# Shaping a minibinder against Leptospira SixA

The surface in play on SixA, a putative phosphohistidine phosphatase from Leptospira, centers on a strand near the end of the chain, with a helix on one side and loops on the other. A 63-residue minibinder covers it, mainly with its first two helices and the loop between them. All structures and shifts in binding described here come from computation, not experiment.

The target sequence: MKEIHLIRHSKSDWSDTHLKDKERPLSKRGRKNARFLGKYVKKVSFVADVALVSPSIRTSETWKILQSFQNITKDTKIISEIYEAEYSDLLGILRSLSSKINSVVLVGHNPGMEDLANYLLLRNNSDSLFEKFPTSSFISLVTEQKDWADLGRQSCRLKRFWVP

The starting binder: SEITDQLVEDALDPPGFFKFSLRVLVRAGIPVDDLAAAIRRKAKENREEYLRALEEVAREHRQ

At the outset, the binder's first helix sets L7 against target L158, K159 and R160, and D10 against Y40 and W162. Its second helix brings F20, S21 and V24 to target F161. Each step is compared with the baseline, the best design up to that point.

## 1. What do D10N, P14N and F17N do?

Together, these changes are computed to be favorable. Binder N10, in the first helix, keeps the aspartate's hydrogen bond to target Y40 and its contact with W162. In the binder's loop, N14 and N17 still touch target P164 and V163, respectively, and add hydrogen bonds: N14 to the V163 backbone, N17 to the P164 backbone.

Nearby, binder F20 gains target V163, while binder V24 loses L129. Amides suit exposed backbone, which may explain the gain, though no single change can be credited. This design becomes the baseline.

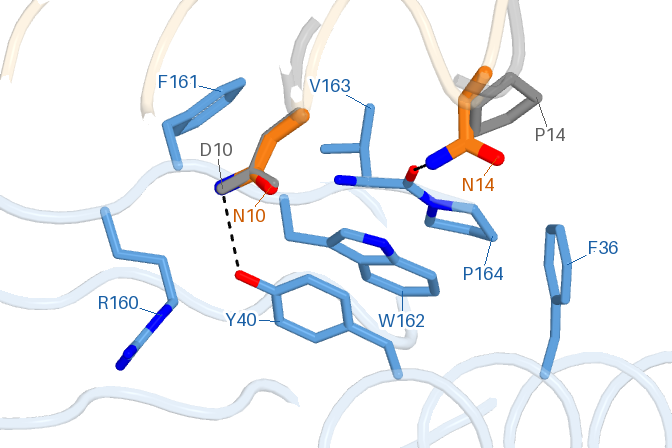
D10N and P14N near target Y40, W162, V163 and P164, with old side chains in gray, new ones in orange and target residues in blue. In every panel, a dashed line is a polar contact in that particular model; the text goes by what most predictions agree on, which may be fewer bonds.

## 2. How does N10P fare in the first helix?

N10P is inferior by the score and is dropped. Proline still touches target Y40 and W162, but the hydrogen bond to Y40 disappears, and a new contact between binder A28 and target L129 does not compensate. The lost bond and proline's tendency to disrupt helices are both plausible causes.

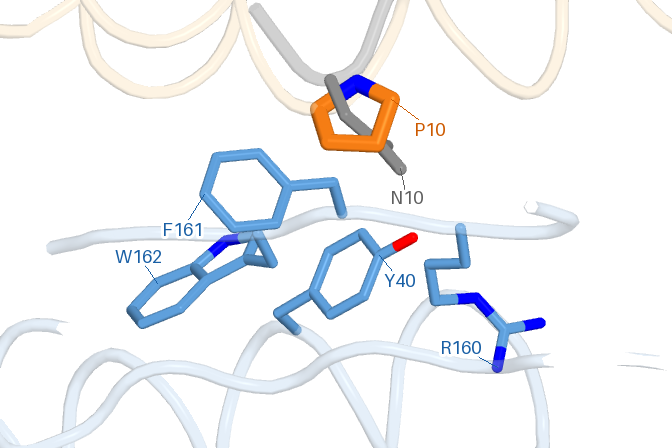
N10P beside target Y40 and W162.

## 3. What comes of N10W, F20E, S21F and A28Y?

This set is computed to be strongly unfavorable, and the binder has no reliable placement on the target. Binder position 10 gives up the amide that bonded to Y40, and position 20 puts a charge where a ring met P134, F161 and V163. Large aromatics replace small S21 and A28, which lay against target F161 and the L121/L158 pair, respectively. Crowding or buried charge could be responsible; the baseline stands.

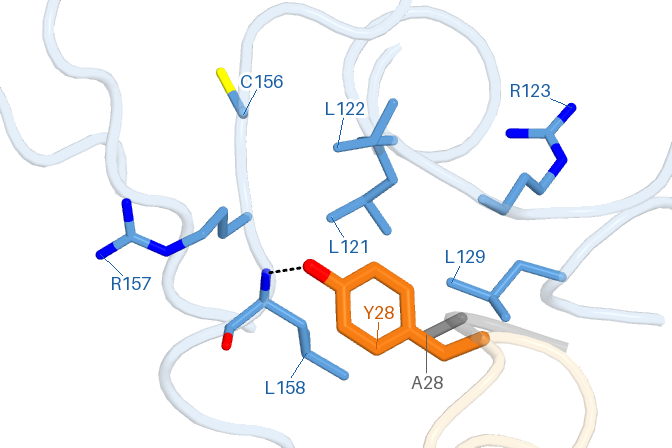
A28Y with target L121, L129 and L158.

## 4. What does F20Y do in the second helix?

F20Y is about even by the score and is not kept. The ring stays against target P134 and F161, loses V163 and gains a hydrogen bond to the K132 backbone. Elsewhere, binder L7 loses target K159, and binder A28 trades L158 for L129. The hydroxyl finds a partner, but gains and losses appear to cancel.

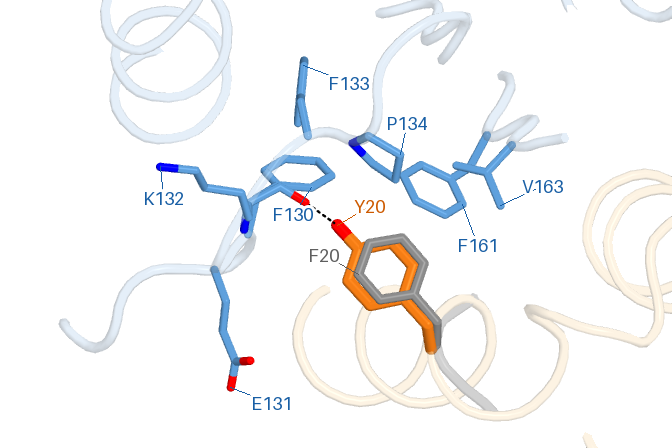
F20Y among target K132, P134, F161 and V163.

## 5. How do I3V, N17L, S21E and V24T play out?

The combination is computed to be unfavorable, and the binder sits differently. Its position 3, which only grazed target L158 and K159, now meets L121, R123, D127 and L129. Binder L17 abandons V163 and the P164 backbone for target V44.

Binder E21 and T24 both leave F161: the glutamate hydrogen-bonds to target Y40, and the threonine lies against Y40 and W162. These contacts belong to another arrangement altogether, so they say little about each change alone. None is retained.

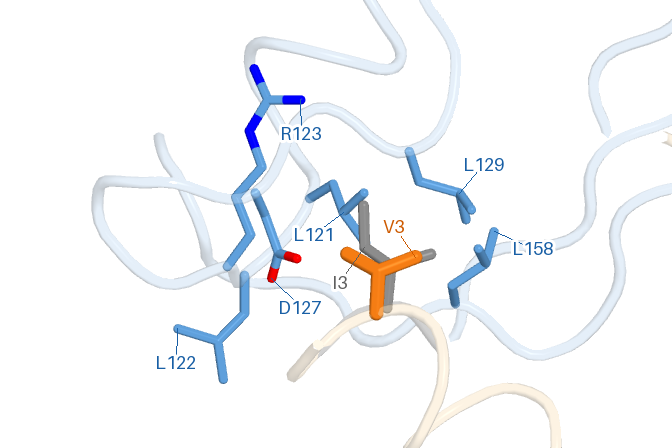
I3V near target L121, R123, D127 and L129, with the old binder laid onto the new pose.

## 6. What about N14D, V24A, R27V and A28V?

By the score, this variant is far inferior, and no dependable complex emerges. Binder N14 had bonded to the target's V163 backbone, and R27 to the L129 backbone; neither replacement side chain normally donates a hydrogen bond. V24A shrinks the group against F130 and F161, while A28V adds bulk beside L121 and L158. The damage cannot be assigned to one change, and the set is discarded.

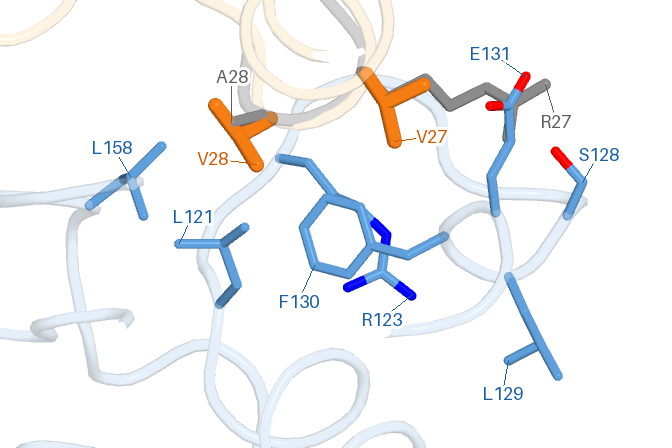
A28V and R27V near target L121, L129 and L158, with the variant laid onto the earlier design's pose.

## 7. Does R27H make a difference?

R27H is computed to be roughly neutral. Late in the binder's second helix, the arginine's hydrogen bond to the target L129 backbone gives way to a histidine resting against L129, plus a backbone-to-backbone bond with N124. This target loop seems to accept either arrangement. The baseline keeps R27.

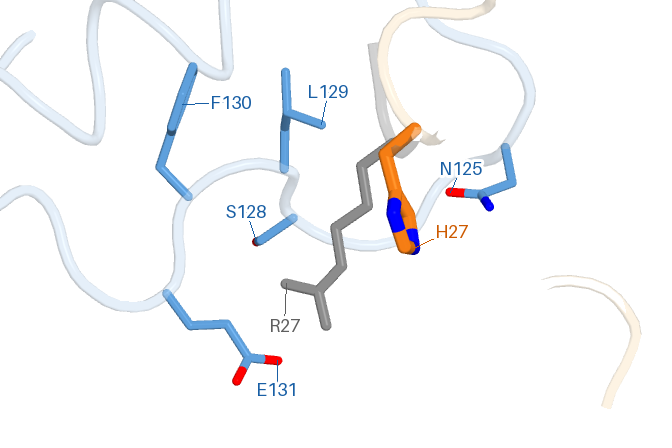
R27H beside target S128, L129 and E131.

## 8. Where do I3L, N10Q, F20S and A28V lead?

These changes are computed to be highly unfavorable, leaving the binding position uncertain. Binder I3 had little contact to lose, but N10Q lengthens the amide that reached target Y40, and F20S removes the ring from P134, F161 and V163. A28V again enlarges a small residue beside L121 and L158. Lost nonpolar cover is one possible cause among several, and nothing carries forward.

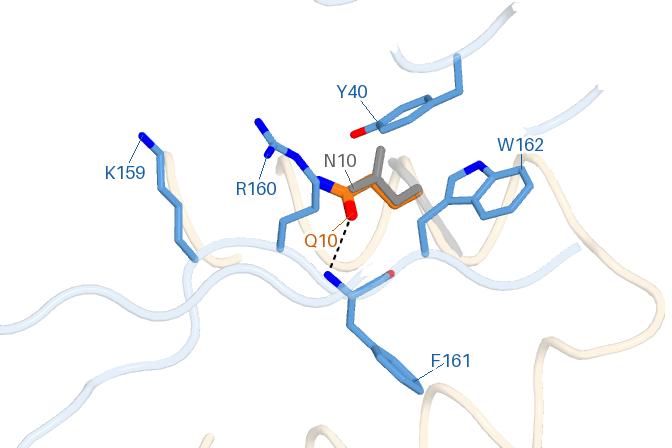
N10Q next to target Y40 and W162.

## 9. What happens with L7V?

L7V proves inferior by the score. The binder's leucine spanned target L158, K159 and R160, whereas the shorter valine touches F161 instead. Binder I3 gains L158, but polar links farther along vanish: N10 to target Y40, D13's salt bridge to K43, and N14 to the V163 backbone. Leucine's reach may hold the first helix where those links can form, so it stays.

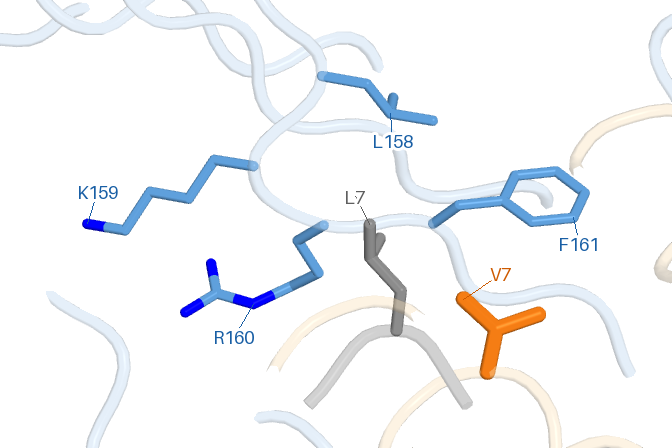
L7V along target L158, K159, R160 and F161.

## 10. What is the effect of I3A, S21R and R23E?

The trio is far inferior by the score, with no trustworthy docked structure. Binder I3 only brushed target L158 and K159, and R23 had no stable partner. S21R places a long, charged side chain where a small one met target F161. That makes it a suspect, though the charge reversal at 23 could also matter. The baseline is unchanged.

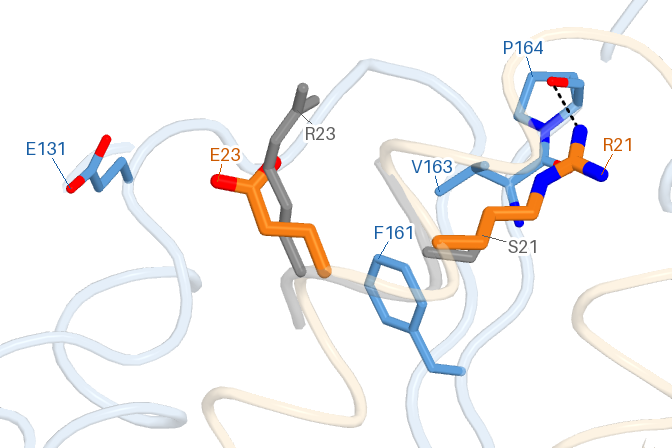
S21R and R23E near target E131, F161 and V163.

## 11. How does F20L compare?

F20L is computed to be favorable and becomes the baseline. Leucine keeps the contact with target F161 but gives up P134 and V163, and binder L7 loses K159. The contacts alone do not explain the gain. Since phenylalanine and tyrosine performed alike here, one possibility is that a smaller nonpolar group fits beside F161 more comfortably than a ring.

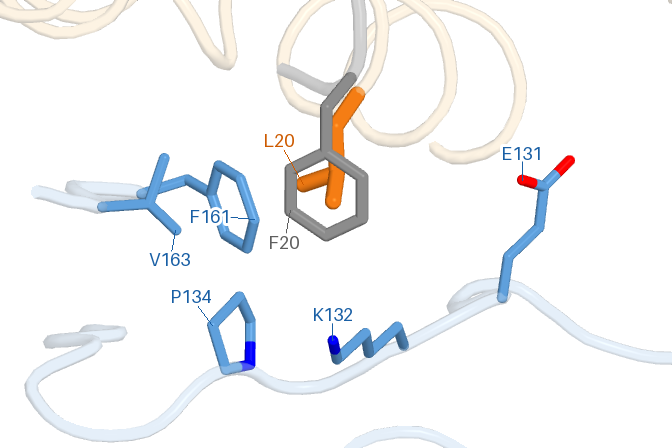
F20L with target P134, F161 and V163.

## 12. What follows from Q6E, L25M, G29D and D33E?

This group is superior by the score. In the loop after the binder's second helix, G29 only skimmed target N124; D29 now lies against R123 and N124 and hydrogen-bonds to the N124 backbone. An acidic side chain plausibly suits the neighborhood of an arginine.

Binder positions 6 and 33 still lack stable target contacts, M25 grazes L158 as leucine did, and I3 gains K159. D29 is the most visible explanation, but it is not tested alone. All four changes enter the baseline.

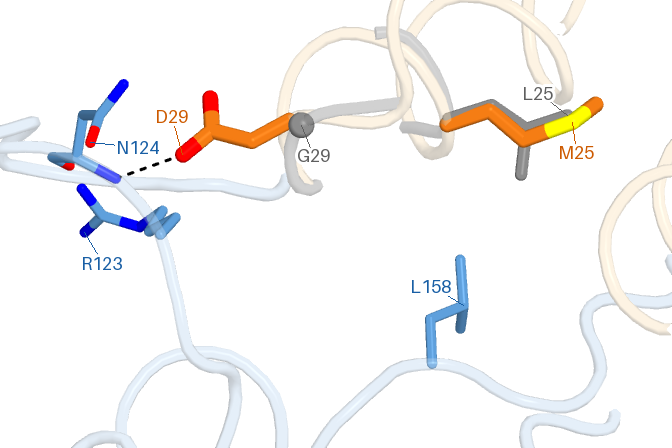
G29D and L25M near target R123, N124 and L158.

## 13. How do D13E, N14Y, L20D and I30K fare?

The set is computed to be very unfavorable, and the binder finds no convincing seat. Its D13 and I30 were only lightly touching target K43 and L158, respectively. N14Y puts a bulky ring by P164, and L20D brings a carboxylate to F161. That charge seems ill suited to an aromatic surface, although the other changes may contribute. All are set aside.

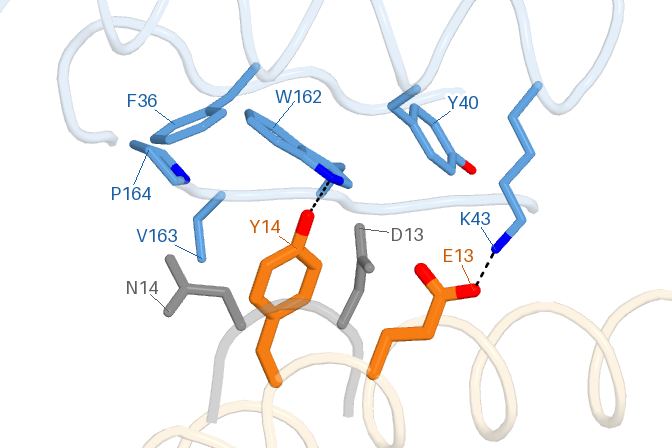
N14Y and D13E near target Y40, K43 and P164.

## 14. What does V24E do?

V24E alone is far inferior by the score, and the modelled complex becomes unreliable. The binder's valine sat against target F130 and F161. Glutamate there would probably have to shed water without gaining a charged partner. Alanine and threonine also appeared in inferior designs, but this step isolates the position. Valine remains.

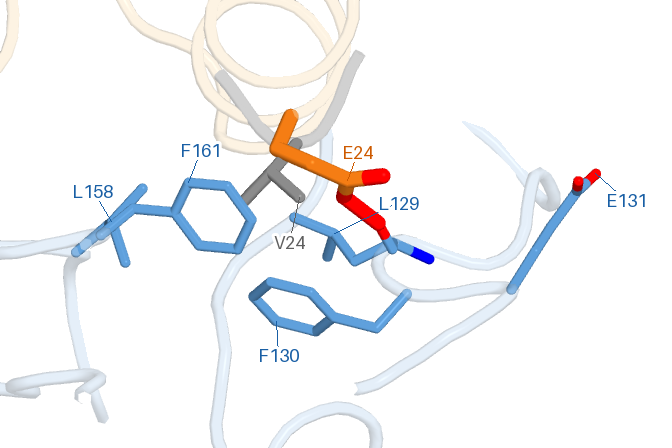
V24E beside target F130 and F161.

## 15. What results from L7H, S21F, M25L and A28E?

This combination is computed to be sharply unfavorable, without a credible bound arrangement. L7H puts a polar ring where the binder's leucine ran along target L158 through F161. S21F adds bulk at F161, and A28E adds charge at L158, while M25L merely restores the starting residue. Several changes could disturb the nonpolar center, so the cause stays open and the baseline holds.

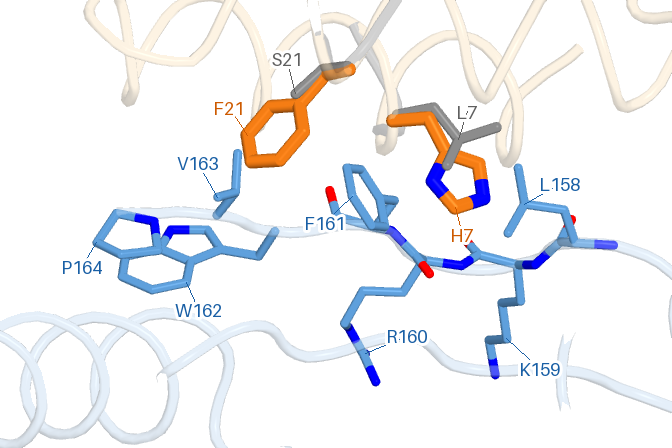
L7H and S21F along target L158 through F161, with the variant laid onto the earlier design's pose.

## 16. What does R27V do by itself?

R27V comes out level by the score and is not adopted. In this baseline, the binder's arginine touches target L129 and forms a salt bridge with E131. Valine instead meets R123, and its backbone bonds to that of N124.

Binder V26 also bonds to N124, while N14 gains target V163 and L20 gains P134. Binder D29, however, loses its R123 contact and N124 hydrogen bond. As with histidine, the exchanges seem to balance.

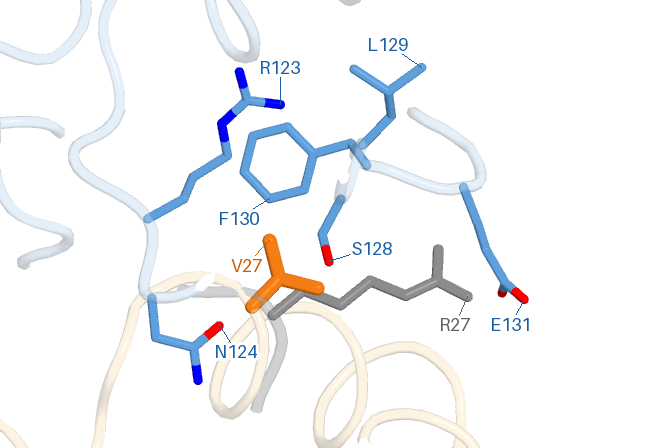
R27V near target R123, N124, L129 and E131.

## What does this target want from a binder?

The best design comes from step 12 and carries Q6E, D10N, P14N, F17N, F20L, L25M, G29D and D33E. It is far superior to the start by the score, with a confidently predicted interface.

Its sequence: SEITDELVENALDNPGNFKLSLRVMVRADIPVEDLAAAIRRKAKENREEYLRALEEVAREHRQ

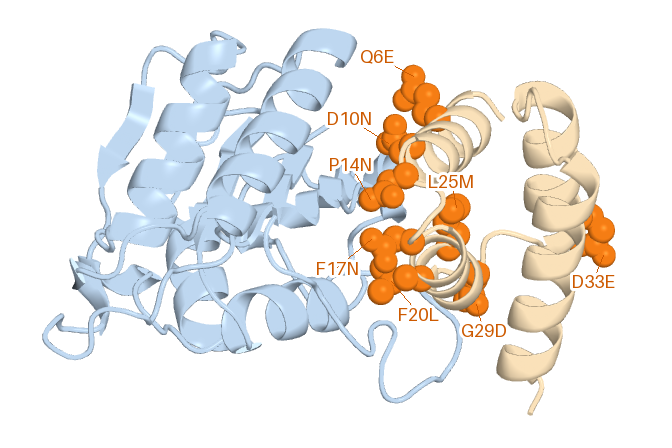
The final complex, with the target in pale blue, the binder in pale orange and side chains that differ from the start as orange spheres.

The predictions favor a nonpolar center on the target's strand. Binder L7 runs along L158 through F161 and does better than the shorter valine. Binder V24 covers F130 and F161, and position 20 meets F161, with leucine preferred over an aromatic ring. Small S21 and A28 complete the patch, though their replacements were only tried alongside other changes.

Around that center, the predictions favor polar side chains: binder N10 bonding to target Y40, N14 and N17 at the end of the target chain, and D29 beside R123 and N124. The support for these comes mostly from grouped changes. Position 27 is permissive, with arginine, histidine and valine faring alike.

The clearest things to avoid are glutamate at binder position 24, proline at 10 and valine at 7. With less certainty, the predictions also discourage acidic or small polar residues at 20, and added bulk or charge at 21 and 28.